# A minibinder against a bacterial 3-hydroxyacyl-[acyl-carrier-protein] dehydratase

The starting design is a helical, 91-residue minibinder that lays its fourth helix across the strands of this dehydratase, while the start of its second helix meets an adjoining loop. All structures and outcomes here are computed from models of the two proteins together, and none is measured.

Target sequence: MGKAMSSRALYDISEIEKILPHREPFLFVDRVMELEKNIRIVAEMDLSPDAPFFTGHFPGEPIMPGVLVSEALAQTGGLLIGLSCAKRRDFVLASVDIKLFAPARPGDTLRMEARLTKEFGALIQFKVAAFVDQTLIARGTLSLGERG

Starting binder: MSPEEIVKELGGPKLLGEYIEEAFRSGDPKAMERAAEVAAVALEMMNPFERKNLVEIVDFYDVDKELLIRLLEPYASSPDVAEFIEGLRRL

The predicted pose of the binder on its target:
Amino acid sequence: MGKAMSSRALYDISEIEKILPHREPFLFVDRVMELEKNIRIVAEMDLSPDAPFFTGHFPGEPIMPGVLVSEALAQTGGLLIGLSCAKRRDFVLASVDIKLFAPARPGDTLRMEARLTKEFGALIQFKVAAFVDQTLIARGTLSLGERG
Amino acid sequence: MSPEEIVKELGGPKLLGEYIEEAFRSGDPKAMERAAEVAAVALEMMNPFERKNLVEIVDFYDVDKELLIRLLEPYASSPDVAEFIEGLRRL
């Protein structure tokens, strides 16, 4: 895909569901915007005002929980691998080291980027970042452990 | 386009970070010097939160921090640029 010109999604939710095992209410990626196989991925999630995690976090000031931003980034990393490999590979989150810089709010589109950094046997490490428009929401590293 | 016009077109730290990354990935010294000039102008127009964001974004994109610091030194009489350079050194 030409990275300079495309604003259309490469993969929609129906295609994502063929790769990731996650489903409502624990699927946090709506579409894939860019992919360089085994290198990097850009994905997006629209933060519906009706998303259940806004109700309790926090009453009167809804913001996306940082742990769920981290999960969305992990799912994005899993998509990079799943879209890069013909073979189905199942993962669980093994480690998370993420700093949170700003809140993401109802109505925002969370733009998530994952870049493959290392692969050691059953562990795959990514550096990750999440943005809303020009604002950095989160960045750090995470690793996924492959399940047998 | 002037540095100021480029800064306005980019509109914020995420796209500025991408601009810097592309220049540095090119390996062209003139592109990298131009990107440092644009960054120096942008840093004086940013609020402190945006400047801190740019430090993190530059690091995320694996920009050569030592080279970027060296290219920014001519602008370091600006407190905003000096602060950004210090941010890069702490990474």

On helix 4, the binder's N53, E56, I57 and F60 cover a patch that includes the target's A129, F131 and L136. The binder's L10, K14 and L15 hydrogen-bond through their backbone to the target's Q134, and acidic binder residues pair with the target's R115, K127 and R139. Each step makes replacements in the incumbent, the best binder so far, and is compared with it.

## Around the target's R115 and K127

What happens when V41L and Y61R are made together? The binder's V41, in helix 3, has no steady target contact, while Y61 rests against the target's R115. The calculation strongly disfavors the pair, and the starting design stays. The variant cannot be placed reliably on the target. An arginine facing R115 may be repelled, but the larger leucine could also disturb the binder's own packing.

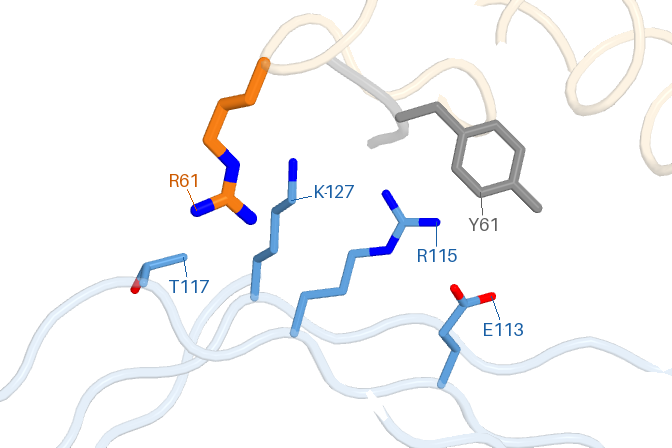
Y61R near the target's E113, R115 and K127, with the variant laid onto the earlier pose, the old side chain gray, the new one orange and target residues blue. In every panel, a dashed line is a polar contact in that particular model; the text counts only contacts that most of the models share.

How does the binder respond to E21N with D62Y? Its E21 forms a salt bridge with the target's R115, and its D62 forms one with K127. The modelled interface deteriorates sharply. N21 makes no lasting contact, and Y62 lies against R115 and K127, while the binder's D59 picks up a salt bridge to K127. Removing acids beside this basic patch may be costly, though the two effects cannot be separated.

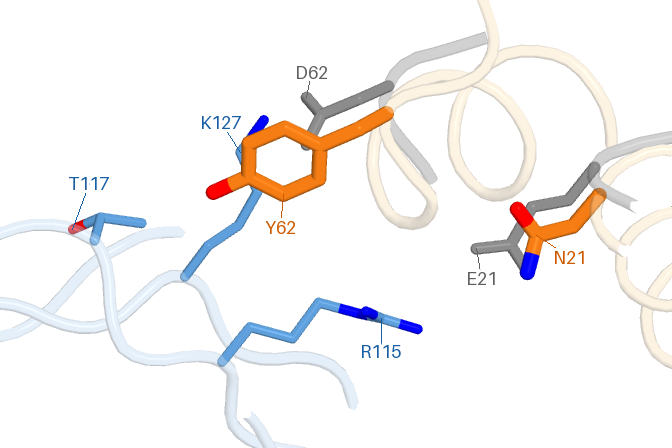
D62Y and E21N with the target's R115, T117 and K127.

## Beside the target's L136

What does N53Q do? The binder's N53 touches the target's L136 and hydrogen-bonds to its backbone. The modelled interface improves, and this variant becomes the incumbent. Q53 keeps both interactions and also reaches the target's T135, while the binder's I57 now meets L136. The extra methylene probably lets the amide hold its bond while covering more surface.

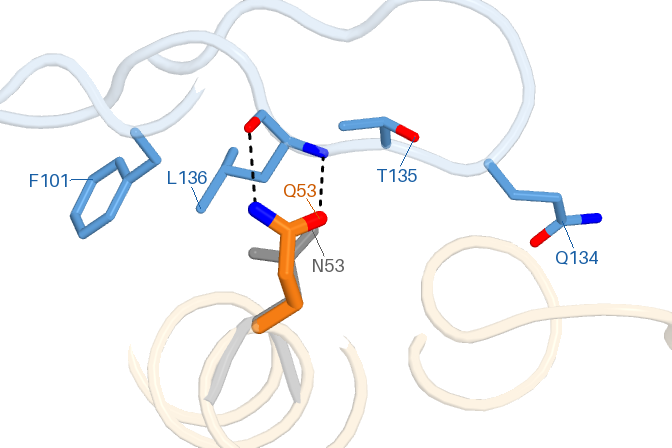
N53Q with the target's F101, Q134, T135 and L136.

And Q53V at the same position? The glutamine lies against the target's T135 and L136 and bonds to the L136 backbone. Valine is heavily disfavored by the calculation, so Q53 stays. V53 touches only L136, and the binder also loses the contact of F49 with T135 and the salt bridge from E56 to R139. A short side chain with no amide apparently cannot secure this strand.

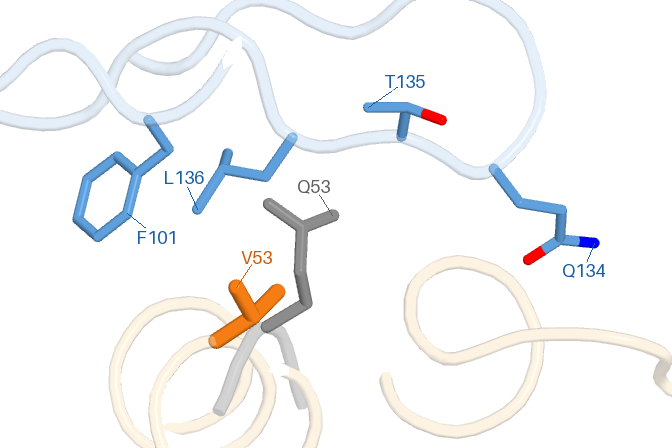
Q53V with the target's F101, Q134, T135 and L136.

## Helix 2 and its surroundings

What comes of combining K14Y and E21A? The binder's K14 contacts the target's F131 and Q134 but sits near the like-charged R111, and E21 pairs with R115. The calculation favors the combination, and both replacements enter the incumbent. Y14 keeps the old contacts, leans on R111 and hydrogen-bonds to R111 and E113. A21 has no steady partner, and the binder's Y61 shifts from R115 to E113. Relief of repulsion or this rearrangement could help, but the step cannot assign credit to either replacement.

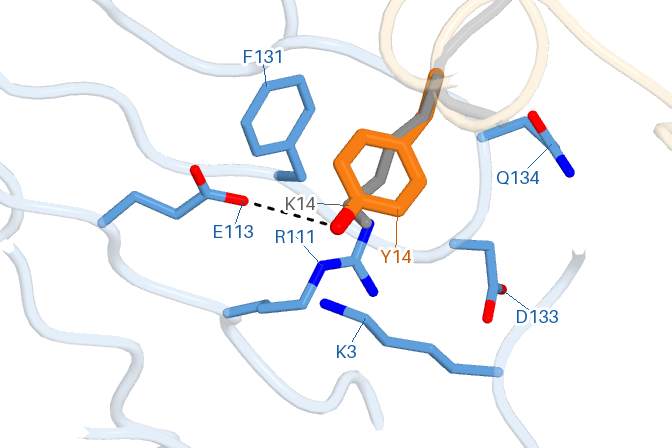
K14Y with the target's R111, E113, F131 and Q134.

How do E18Y and E56V fare together? The binder's E18 lies near the target's like-charged E113, while E56 rests on F101, L136 and R139 and forms a salt bridge with that arginine. The modelled interface deteriorates badly. Y18 touches A4 near the target's N-terminus. V56 keeps the packing but neither the salt bridge nor the backbone hydrogen bond to R139. Those losses are a plausible cause, although Y18 may contribute.

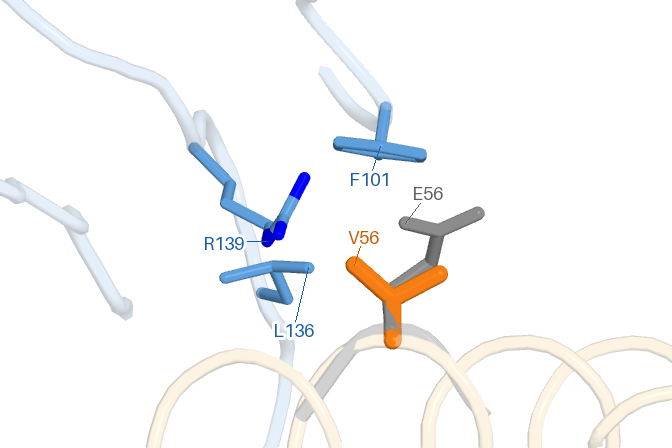
E56V with the target's F101, L136 and R139.

What is the effect of Y61F? In the incumbent, Y61 lies against the target's E113 and hydrogen-bonds to it. The calculation finds little difference, and tyrosine is kept. F61 only grazes E113 and R115, while the binder's Y14 settles against E113. The hydroxyl at position 61 therefore seems dispensable.

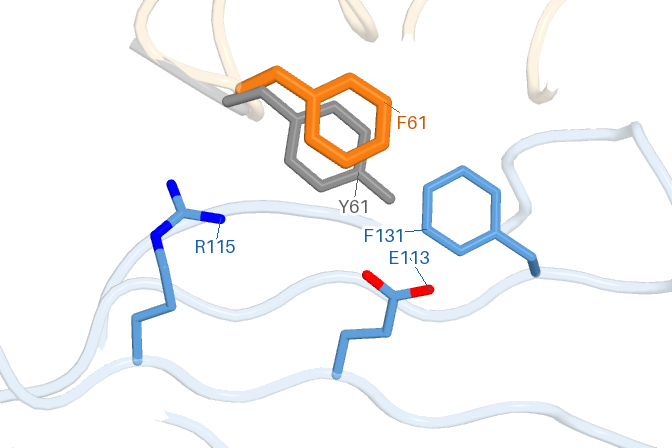
Y61F with the target's E113, R115 and F131.

What about E9D, in helix 1? The binder's E9 has no regular partner on the target. The modelled interface is essentially unchanged, and the incumbent stands. D9 just brushes the target's M1, and shortening a peripheral acid presumably alters little.

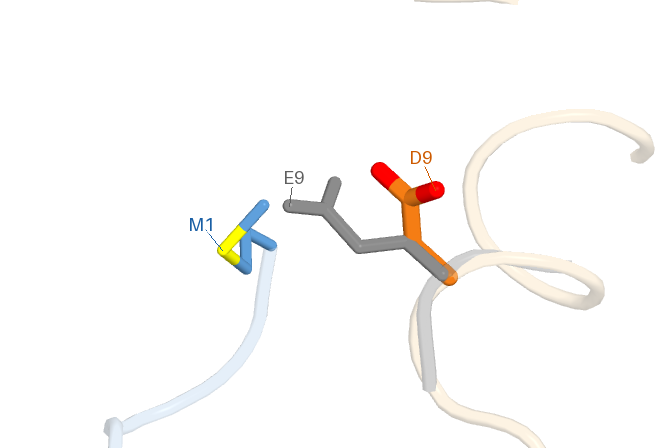
E9D with the target's M1.

## The aromatic pair on helix 4

What follows from F60S? The binder's F60 spreads over the target's E113, K127, V128 and A129, and its backbone hydrogen-bonds to R115. The calculation disfavors serine by a wide margin. No dependable binding pose emerges. The ring probably serves as an anchor, covering a stretch of sheet that a small polar side chain would leave bare.

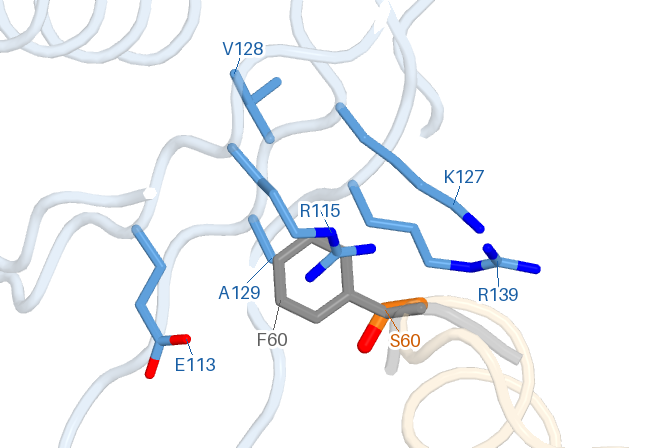
F60S, with the variant laid onto the earlier pose, near the target's E113, K127, V128 and A129.

How does Y61R behave on its own? The tyrosine it replaces packs against the target's E113 and hydrogen-bonds to it. The modelled interface deteriorates, so Y61 remains. R61 does form a salt bridge with E113, but the packing goes, as does the backbone bond from the binder's D59 to K127. Since phenylalanine is tolerated, this position appears to suit a neutral ring better than a positive charge near the target's R115.

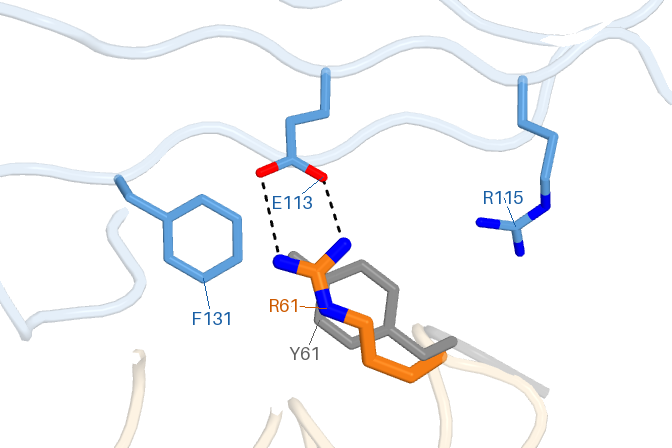
Y61R with the target's E113, R115 and F131.

## At the target's Q134 loop

Where does P13T lead? The binder's P13, at the start of helix 2, sits against the target's Q134. Threonine is disfavored by the calculation and is not adopted. T13 hydrogen-bonds to the Q134 backbone, but the neighboring Y14 loses its bond to the target's R111. Proline's rigidity may help shape the turn that presents the binder's backbone to this loop.

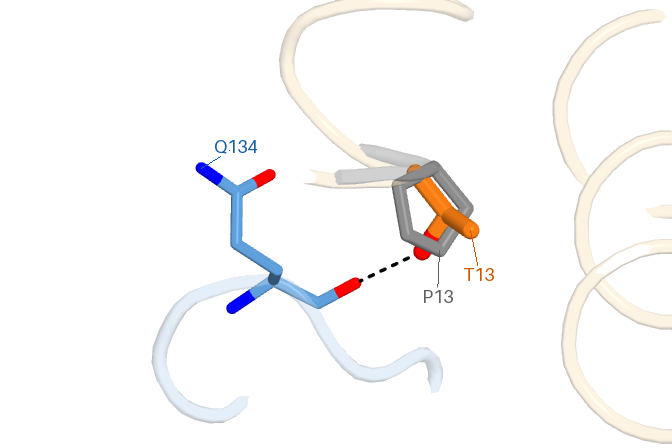
P13T with the target's Q134.

What happens next door with Y14I? The binder's Y14 contacts the target's R111, E113, F131 and Q134. The modelled interface deteriorates steeply, and Y14 stays. I14 packs against F131, Q134 and L136 but reaches neither charged residue. The binder's L10 also loses its backbone bond to Q134, and I57 leaves F131. A short, branched side chain with no polar tip may crowd the nonpolar patch while leaving the charges beyond it unattended.

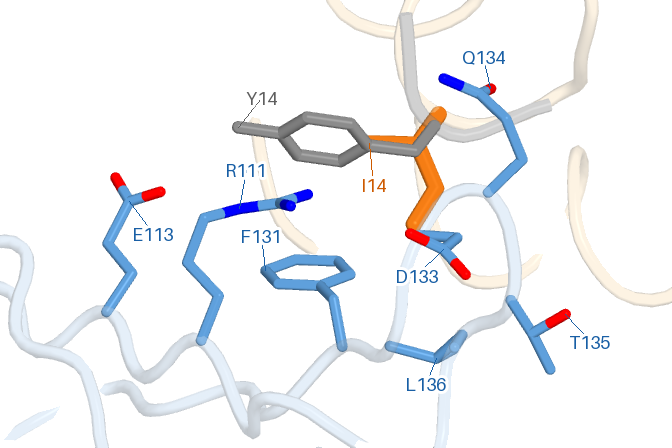
Y14I with the target's R111, E113, F131, Q134 and L136.

## Along helix 4

What do V55A and V58A do together? Neither of these binder valines has a steady target contact. The calculation rates the variant about level with the incumbent, which is retained. The alanines likewise stay clear of the target, which probably explains the tolerance. The binder's Y14 loses its bond to R111 without evident cost, so that bond alone seems not to be decisive.

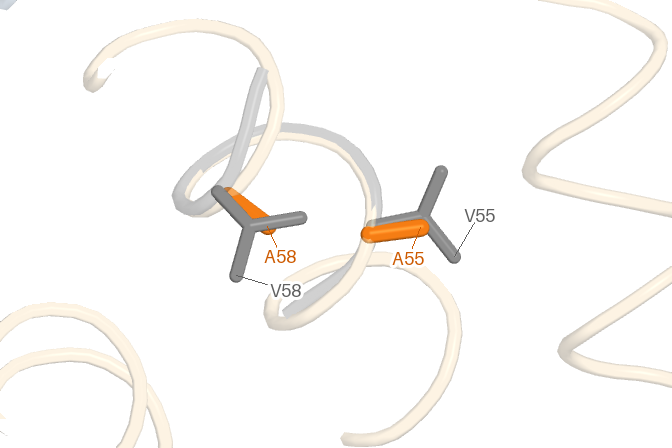
V55A and V58A, with no target residue close enough to be drawn.

How does E56N turn out? The binder's E56 touches the target's F101, L136 and R139, holding the arginine by a salt bridge and a backbone hydrogen bond. The calculation disfavors asparagine, and glutamate stays. N56 still hydrogen-bonds to R139 and touches F101, but it loses the charge pairing and no longer reaches L136. Both length and negative charge seem useful here, consistent with the earlier variant containing valine.

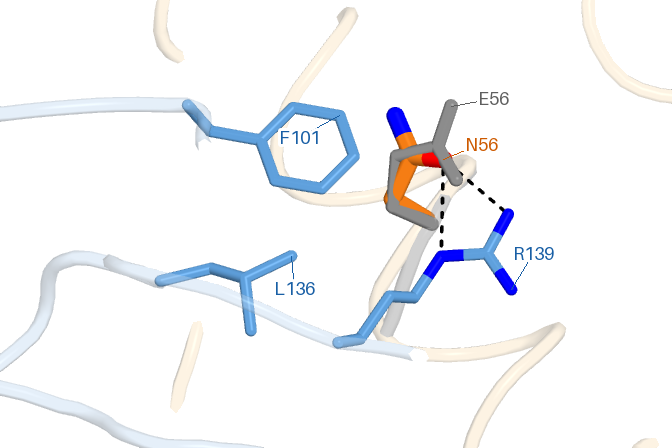
E56N with the target's F101, L136 and R139.

What is the result of I57W? The binder's I57 nestles against the target's F131 and L136. The modelled interface deteriorates greatly, leaving the incumbent in place. W57 keeps those partners and adds A129, but the binder's Y14 loses its contact with R111 and its hydrogen bond to E113. The bulky indole probably crowds the space where helices 2 and 4 meet the target.

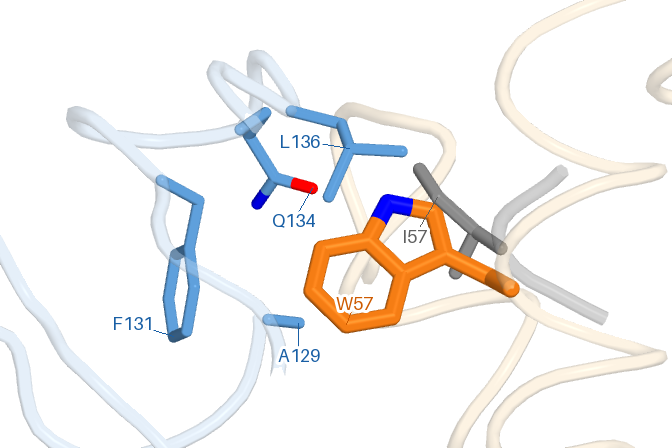
I57W with the target's A129, F131, Q134 and L136.

## The start of helix 2

What if P13T is joined by Y14L? The binder's P13 touches the target's Q134, and Y14 extends from Q134 and F131 to R111 and E113. The pair is disfavored by the calculation. T13 and L14 both bond to Q134 through their backbone, and L14 still touches F131, but it misses R111 and E113. The binder's E18 gains a salt bridge to R111, while L10 loses its bond to Q134. Because P13T is disfavored alone, leucine's share is uncertain.

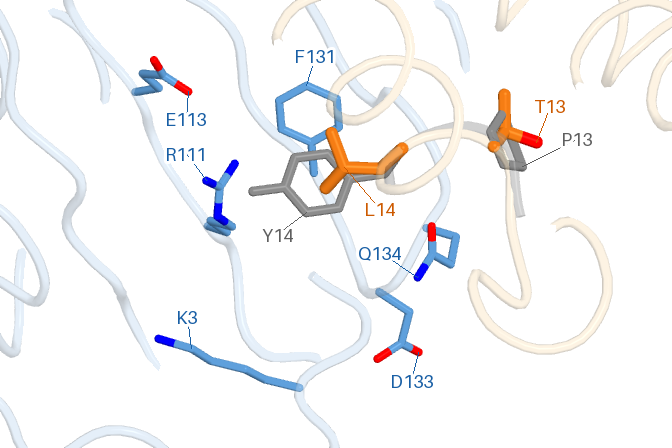
Y14L and P13T with the target's R111, E113, F131 and Q134.

How is L15M received? The binder's L15 lies against the target's Q134 and bonds to it through the backbone. The modelled interface neither improves nor deteriorates appreciably, so leucine stays. M15 preserves both interactions and adds contacts with the target's G2 and K3. That N-terminal segment may be too mobile to offer much grip.

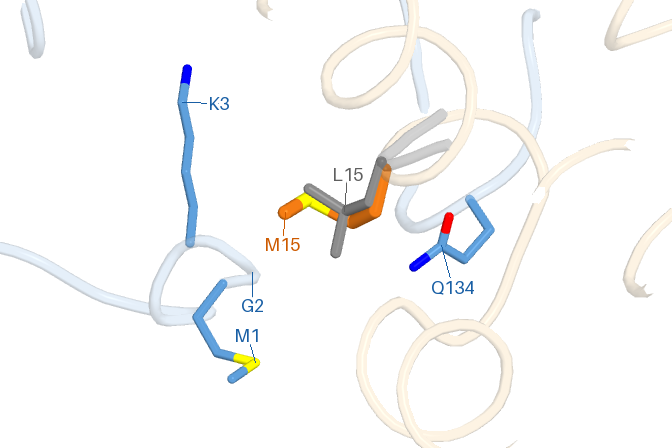
L15M with the target's M1, G2, K3 and Q134.

What does Y14K, a return to the original residue, show? The tyrosine packs on the target's R111, F131 and Q134 and hydrogen-bonds to R111 and E113. The calculation puts lysine roughly on a par with it, and the incumbent is kept. K14 retains the F131 contact and the backbone bonds to Q134, and its salt bridge with E113 may offset repulsion from R111. A long side chain with a polar end thus seems sufficient. This variant still carries E21A, which suggests that the earlier gain owes more to that replacement than to tyrosine, though the contacts do not explain why.

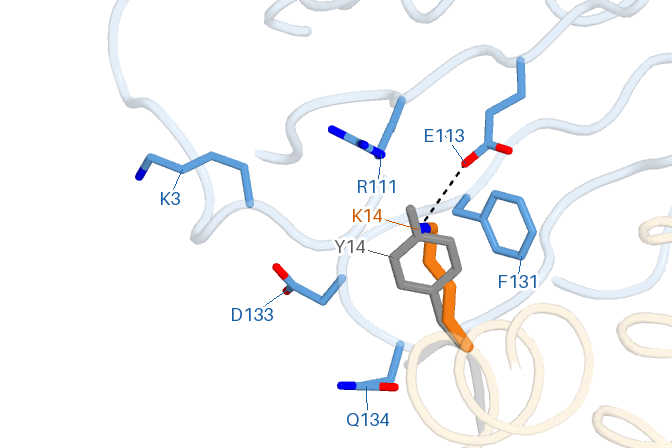
Y14K with the target's R111, E113, F131 and Q134.

## The whole interface

The best design carries K14Y, E21A and N53Q. The calculation favors it strongly over the starting design, and its interface is predicted with confidence.

Final binder: MSPEEIVKELGGPYLLGEYIAEAFRSGDPKAMERAAEVAAVALEMMNPFERKQLVEIVDFYDVDKELLIRLLEPYASSPDVAEFIEGLRRL

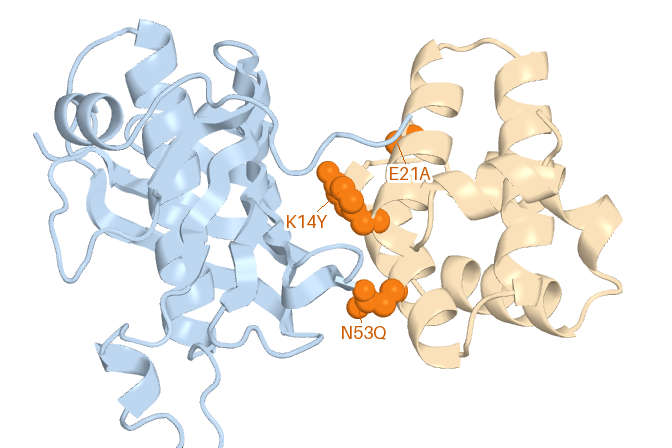
The final complex, with the target pale blue, the binder pale orange and the side chains that differ from the start as orange spheres.

The predictions favor a binder that covers the target's strands with well-fitted side chains. That means a ring at binder position 60 over K127, V128 and A129, a moderate nonpolar residue at 57 against F131 and L136, and tyrosine or phenylalanine at 61 beside E113. Glutamine at 53 reaches the L136 backbone, and glutamate at 56 pairs with R139. The binder's acids at 59 and 62 also meet target charges, though neither is tested alone.

At the target's Q134 loop, the predictions favor keeping the binder's backbone hydrogen bonds, with proline at 13 and a long, polar-tipped tyrosine or lysine at 14. Position 21 needs no salt bridge. The choices to avoid are serine at 60, tryptophan at 57, arginine at 61, valine at 53, short neutral residues at 56, threonine at 13 and isoleucine at 14. Extra contacts with the target's N-terminus bring no predicted gain.